Redesigning a nanobody against a fungal DRBM domain protein

An exposed beta sheet poses a mixed chemical problem: a binder must cover aromatic and aliphatic side chains while satisfying the charges, amides and backbone groups among them. Here that surface, with an adjoining helix, belongs to a DRBM domain-containing protein from Gymnopus androsaceus JB14.

Target sequence: MAEHPRTALNNWSARTGKNIFYQEQRFGPQHAEVWIVKVYVDGEQYGAGQATRKETAKEAAAIQAVNVLRNYGHQV

Starting nanobody: QVQLVESGGGLVQAGGSLRLSCAASRSDVSISSMGWYRQAPGKQRELVADINSFGSTDYADSVKGRFTIARDNAKNTAYLQMNSLKPEDTAVYYCNAAEKGEPGKELWGQGTQVTVSS

This is the structural model for those sequences.
Amino acid sequence: MAEHPRTALNNWSARTGKNIFYQEQRFGPQHAEVWIVKVYVDGEQYGAGQATRKETAKEAAAIQAVNVLRNYGHQV
Amino acid sequence: QVQLVESGGGLVQAGGSLRLSCAASRSDVSISSMGWYRQAPGKQRELVADINSFGSTDYADSVKGRFTIARDNAKNTAYLQMNSLKPEDTAVYYCNAAEKGEPGKELWGQGTQVTVSS
Repeated sequence: MAEHPRTALNNWSARTGKNIFYQEQRFGPQHAEVWIVKVYVDGEQYGAGQATRKETAKEAAAIQAVNVLRNYGHQV
Repeated sequence: QVQLVESGGGLVQAGGSLRLSCAASRSDVSISSMGWYRQAPGKQRELVADINSFGSTDYADSVKGRFTIARDNAKNTAYLQMNSLKPEDTAVYYCNAAEKGEPGKELWGQGTQVTVSS
């Protein structure tokens, strides 16, 4: 269970020196916007998510990134 | 300079299938992720499907179970298999890609029209 995937990524970044970058894009009018967030680790995309709220999209992207990192044996 | 070349759009009856292709113009460039966005008239642009270099995918809820994204990393090419198409899938579909090492620097295709008739 990834209780706090963004916190997990940030802590892992600090521990390993790997760079985490969140690309946040907004589409549509202010009252009906859609957010797409992509998570990059040292310039490579590890996750993506989409939602009507930025924080929800960011959470989804972070979950995917944590799962990829864990599948490759990292202590995230 | 890298460009994305899209193909495979067109007109199809509801329930039908289409396969979109998107190829980077150079195979010697490292592509981090590839995917498709779509935008219908009067609608917001949305991420339809995305696949990273690790094979992890993200799909819009509206297409899950009907669309499948895949990539051929040796050819820097992505494919979107669209099955069980509905009139609501009618949109311009734009290929999108990101170069490895250039976060936030994205490449976009010119868009291809997909029209699903009743």

All structures and binding effects are computed and scored by a model, not measured. Numbering is sequential along each chain, without an antibody scheme. Each round alters the incumbent, the best nanobody so far.

Round 1. What do S32T, S56G and E102Q do together?

Result: The variant ranks lower. In the incumbent, Ser32 of CDR1 packs against target Glu44 and hydrogen-bonds to the Gln45 backbone, Ser56 meets target Gln64, and Glu102 grazes target Gly43. The variant cannot be placed reliably, so its contacts are unknown.

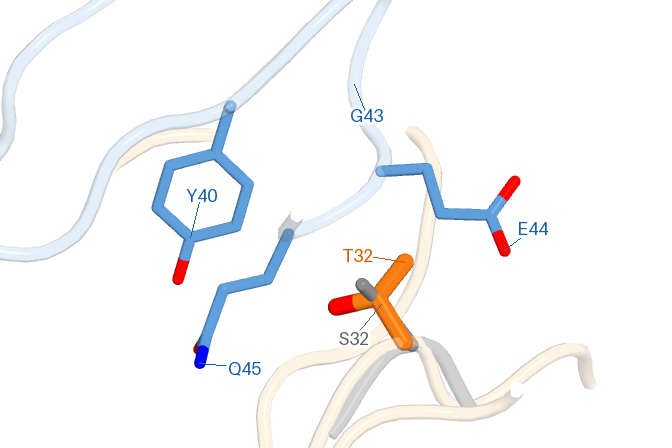
S32T on the incumbent's pose near target Glu44 and Gln45, with the old side chain gray, the new orange and the target blue. Throughout, dashed lines are the polar contacts of just the one model drawn; the text goes by what most predictions agree on, which may be fewer bonds.

Round 2. How do S32R, F54M and S56P fare?

Result: They are predicted to impair binding. Binder Phe54, in CDR2, lies against target Glu44, Tyr46, Val68 and Tyr72. No dependable pose emerges to separate losing that ring from adding a bulky arginine or rigid proline.

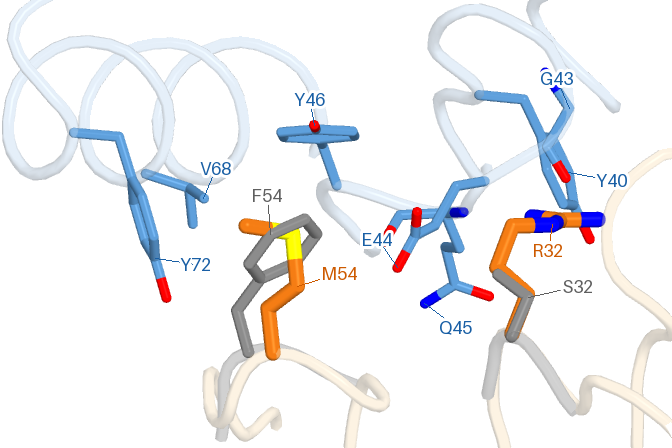
S32R and F54M on the incumbent's pose, near target Glu44 and Tyr72.

Round 3. What follows from F54H with E99L?

Result: The pair is inferior by the score, with an uncertain pose. Glu99 of CDR3 only brushes target Gly43, so the more polar ring at binder position 54 is the likelier, though unproven, cause.

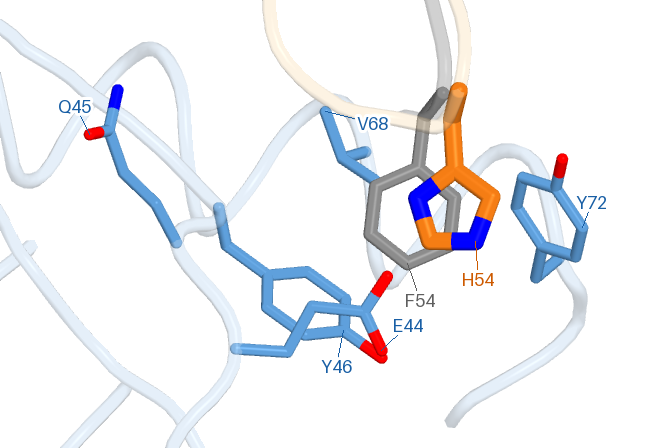
F54H on the incumbent's pose, near target Tyr46 and Tyr72.

Round 4. How does CDR2 respond to N52S and S56T?

Result: This design ranks lower and has no reliable placement. Binder Asn52 hydrogen-bonds to the backbone of target Tyr46, which serine may not reach. Threonine also adds a branch beside target Gln64.

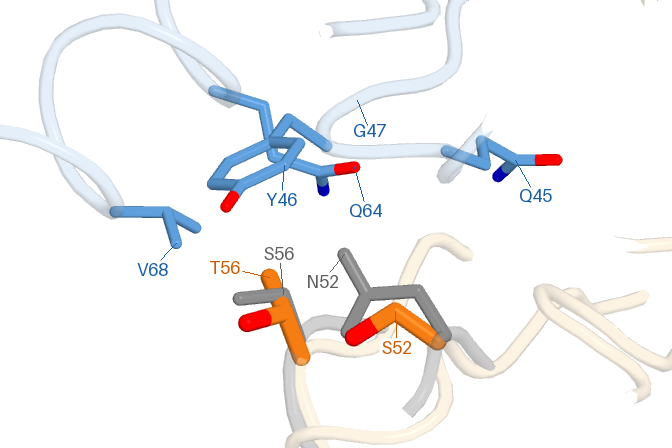
N52S and S56T on the incumbent's pose, near target Tyr46 and Gln64.

Round 5. What about S33P, F54L and S56L?

Result: Predicted binding is impaired, and the new contacts are unresolved. Proline removes the hydroxyl of binder Ser33, which hydrogen-bonds to target Gln45, while the leucines reshape the surface facing the target helix. Any of these could matter.

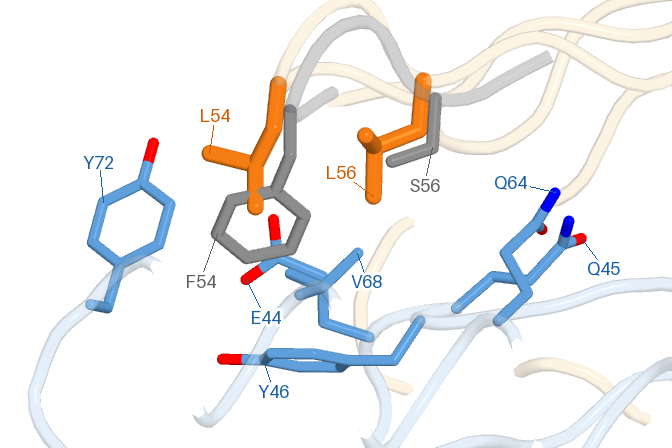
F54L and S56L on the incumbent's pose, near target Gln64 and Tyr72.

Round 6. Where do E99Y, G101P and G104S in CDR3 leave the design?

Result: It ranks lower, without a trustworthy pose. Binder Glu99 and Gly104 hardly reach the target, but Gly101 pairs backbone to backbone with target Gly43. Proline, constrained and lacking an amide hydrogen, may disturb that pairing.

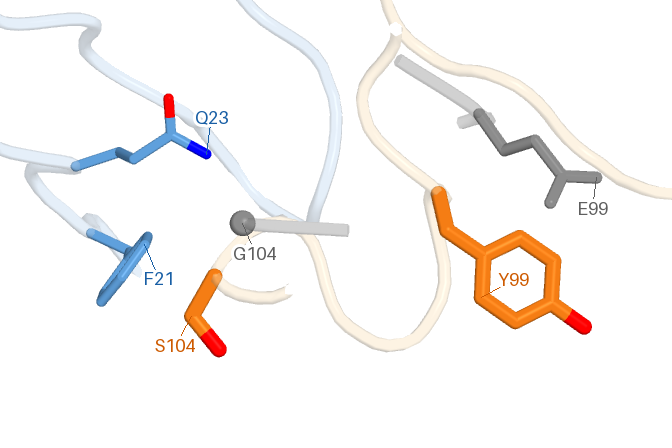
G104S and E99Y with target Phe21 and Gln23.

Round 7. What does P103D do alone?

Result: It is predicted to impair binding. Pro103 of CDR3 rests on target Phe21, Tyr40 and Gly43. Aspartate's placement is uncertain, but a charge probably suits this aromatic patch less than a nonpolar ring does.

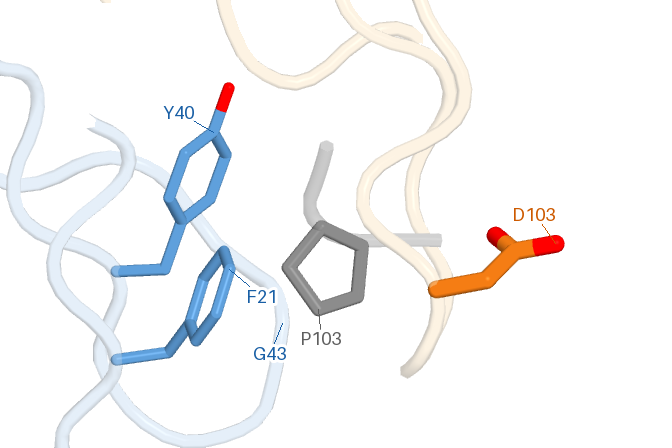
P103D on the incumbent's pose, near target Phe21 and Tyr40.

Round 8. And F54T alone?

Result: By the score it is inferior, and no clear pose remains. Threonine may be too short and polar to replace phenylalanine against target Tyr46, Val68 and Tyr72.

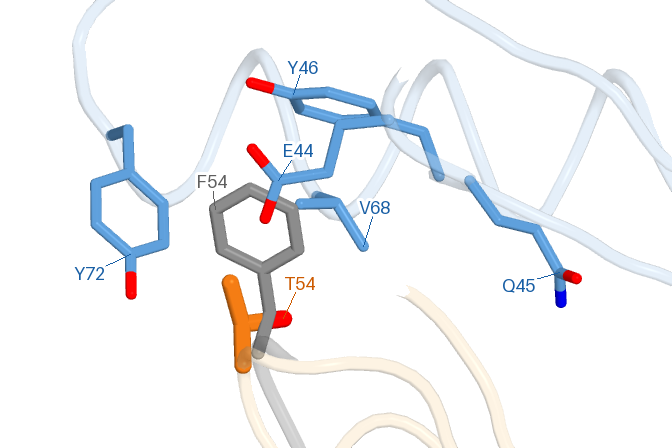
F54T on the incumbent's pose, near target Tyr46, Val68 and Tyr72.

Round 9. How do S33M, F54L and P103N compare with the incumbent?

Result: They rank lower. The original residues engage target Gln45, the Tyr72 patch and the Phe21 patch, respectively. With all disturbed at once and no credible pose, the cause stays open.

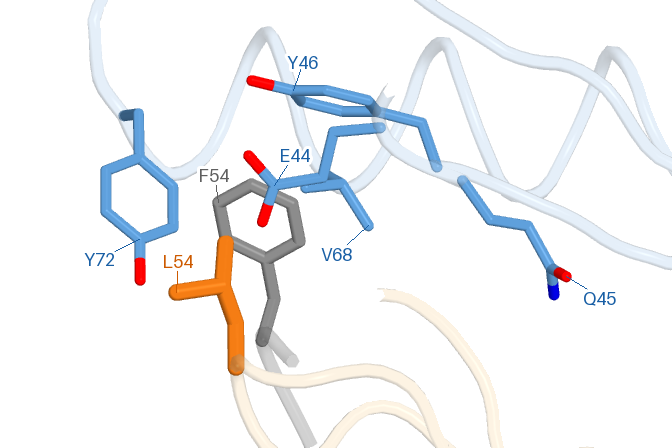
F54L on the incumbent's pose, near target Tyr46 and Tyr72.

Round 10. What happens with S32N?

Result: The substitution is inferior by the score. The larger amide may not fit where serine approaches target Glu44 and the Gln45 backbone, although the modelled complex is too uncertain to confirm this.

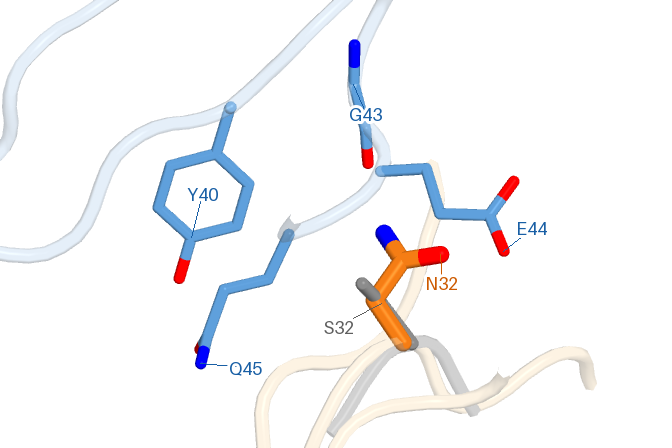
S32N on the incumbent's pose, near target Glu44 and Gln45.

Round 11. What is the effect of F54Y, P103S and E106S?

Result: The set is predicted to impair binding, leaving the pose unsettled. Binder Glu106 hydrogen-bonds to target Gln23 and Gln25 and forms a salt bridge with Lys38. Its replacement coincides with new hydroxyls at the aromatic patches, so no substitution can be singled out.

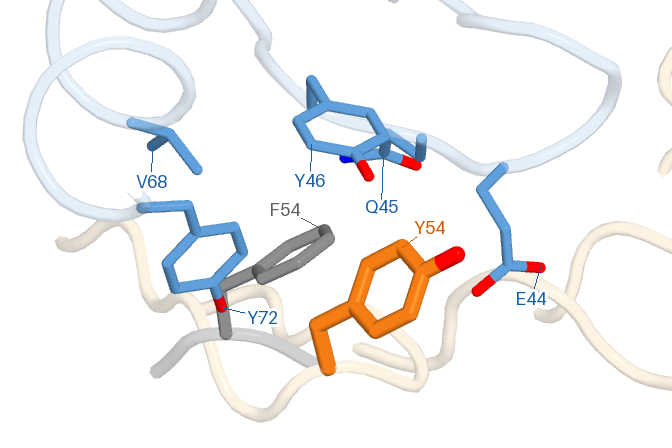
F54Y with target Tyr46, Val68 and Tyr72.

Round 12. How do D50S, N52P and T57W perform?

Result: They rank lower, and the starting design remains the incumbent. Binder Asp50, Asn52 and the Thr57 backbone hydrogen-bond to target Gln45, the Tyr46 backbone and Gln64, respectively. The variant, which lacks a convincing pose, may disrupt this CDR2 network.

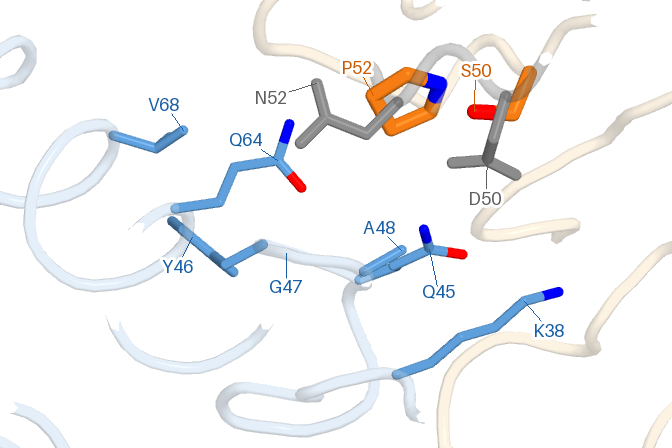
N52P and D50S with target Lys38, Gln45 and Tyr46.

Round 13. What comes of D58F, A98R and E106T?

Result: The design ranks far higher and becomes the incumbent. In CDR2, Phe58 keeps aspartate's contact with target Ala48 and extends to Gln64. In CDR3, Arg98 lies against target Tyr40, which alanine scarcely reached. Binder Thr106 retains a hydrogen bond to target Gln23 but gives up Gln25 and the Lys38 salt bridge.

Elsewhere, framework Tyr37 picks up target Gln25, and binder Ser32 moves its hydrogen bond to the backbone of target Gly43, while binder Ser56 and Lys100 lose some packing. Better coverage by the larger side chains plausibly outweighs the losses, but no substitution is tested alone.

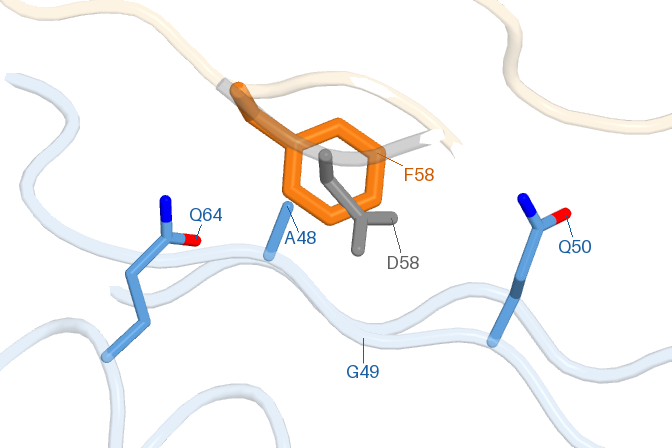
D58F with target Ala48 and Gln64.

Round 14. How do S33G, S56N and T106A fare?

Result: They are far inferior by the score, with no dependable pose. Binder Ser56 only skims target Val68, whereas Ser33 and Thr106 hydrogen-bond to target Gln45 and Gln23. Losing those bonds is a plausible cause.

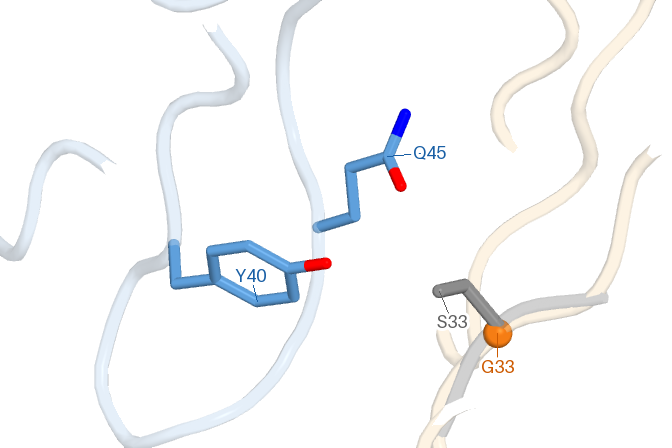
S33G on the incumbent's pose, near target Tyr40 and Gln45.

Round 15. What if S33G comes with N96G?

Result: The pair ranks far lower and cannot be placed with confidence. The glycines remove side chains that bond to target Gln45 and Lys38, and may loosen the loops. S33G recurs from the previous round, which is suggestive but does not isolate it.

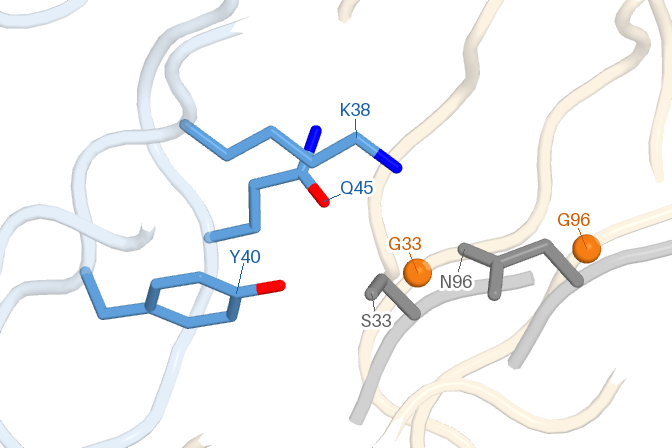
S33G and N96G with target Lys38 and Gln45.

Round 16. What do F54L and R98Y do?

Result: They are predicted to improve binding, and both carry forward. Binder Tyr98 keeps arginine's packing against target Tyr40 and adds Gly43. Leu54 retains target Tyr72 but gives up Glu44 and Tyr46. Binder Ser33 and Ser56 gain hydrogen bonds to target Tyr40 and Tyr72, respectively. F54L also appears in lower-ranked rounds 5 and 9, so it may be merely tolerated, or depend on its neighbours.

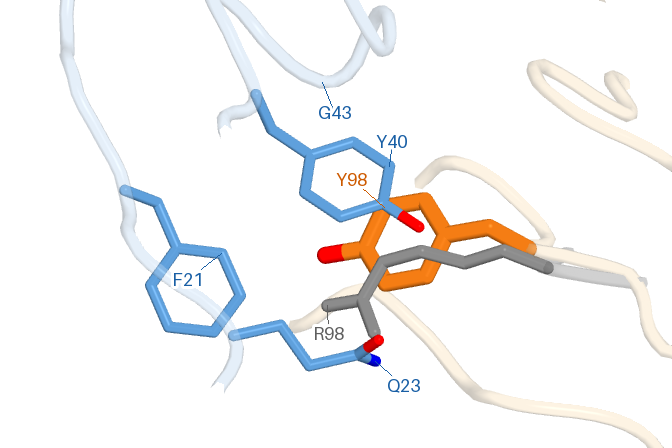
R98Y with target Tyr40 and Gly43.

Round 17. Where does S32G rank?

Result: About level, so the incumbent stays. Glycine loses serine's hydrogen bond to target Gly43 and most contact with Glu44. Binder Lys100 replaces Asn52 in packing against target Glu44, and binder Ser56 loses its bond to target Tyr72. The hydroxyl at position 32 seems dispensable here.

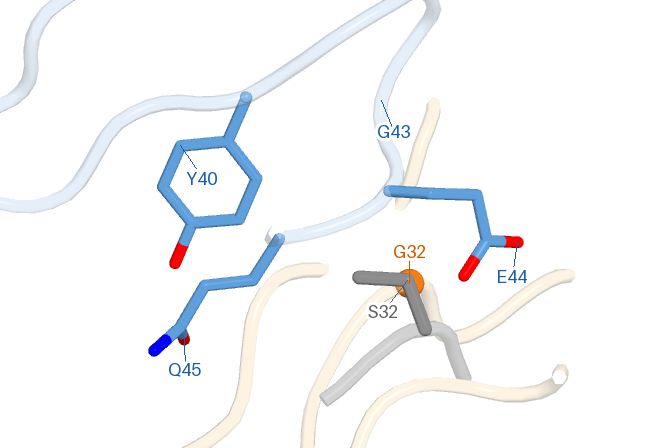
S32G with target Gly43, Glu44 and Gln45.

Round 18. What is the effect of S56D?

Result: It is superior by the score and joins the incumbent. Binder Asp56 hydrogen-bonds to target Tyr72, as serine does, and also packs against it. A carboxylate is a good acceptor for a tyrosine hydroxyl, which, with the longer reach, may explain the gain.

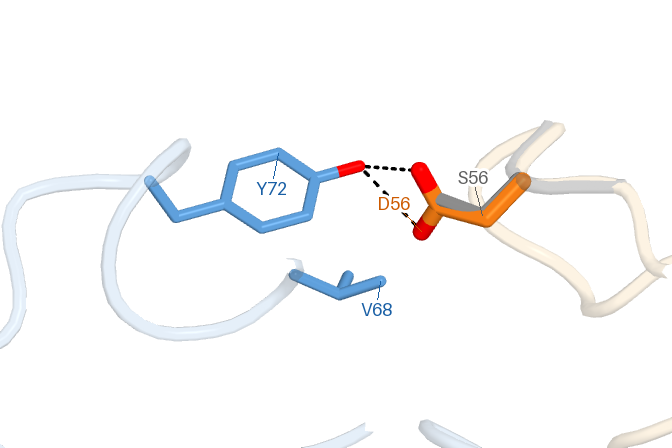
S56D with target Val68 and Tyr72.

Round 19. How do D50Q and Y98I perform?

Result: They are predicted to impair binding severely, and yield no reliable pose. Binder Asp50 now forms a salt bridge with target Lys38 and hydrogen-bonds to Gln45. Glutamine removes that charge, while isoleucine removes the ring against target Tyr40. Either loss could be responsible.

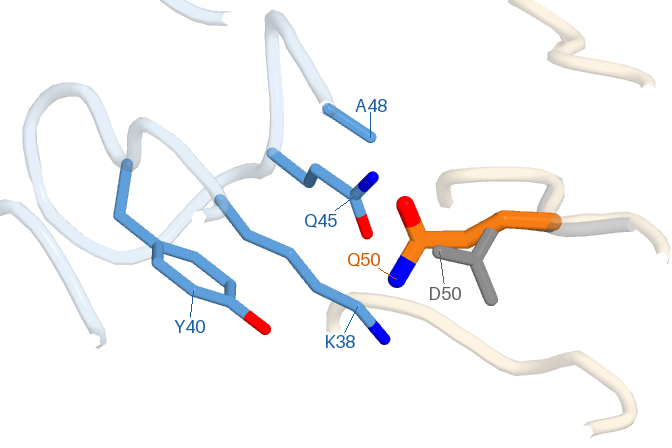
D50Q on the incumbent's pose, near target Lys38 and Gln45.

The best design is that of round 18, carrying F54L, S56D, D58F, A98Y and E106T. It ranks far higher than the start, with a confidently predicted interface.

Final sequence: QVQLVESGGGLVQAGGSLRLSCAASRSDVSISSMGWYRQAPGKQRELVADINSLGDTFYADSVKGRFTIARDNAKNTAYLQMNSLKPEDTAVYYCNAYEKGEPGKTLWGQGTQVTVSS

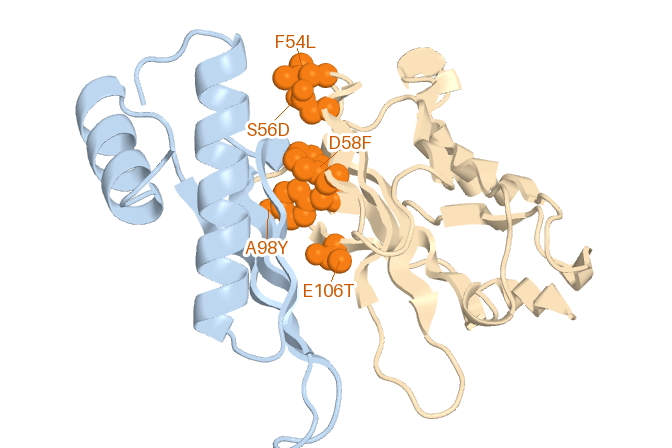
The final complex, with the target pale blue, the binder pale orange and side chains differing from the start as orange spheres.

The predictions favor aromatic packing around a polar core. Binder Phe58 covers target Gln45, Tyr46, Gly47 and Gln64, and binder Tyr98 meets target Tyr40, though each arrives with other substitutions. At target Tyr72, the favored partners are a sizeable nonpolar residue at binder position 54 and aspartate at 56. Binder Ser33, Asp50, Asn96 and Thr106 supply short polar side chains for target Gln45, Lys38 and Gln23. Framework Tyr37, Gln44, Arg45, Leu47 and Trp108, never varied, cover the region around target Phe27, Val34 and Ile36.

In the starting background, the predictions disfavor asparagine at binder position 32, threonine at 54 and aspartate at 103. Combined substitutions also suggest avoiding new prolines in the contacting loops, and keeping the polar side chains that face target Gln45 and Lys38.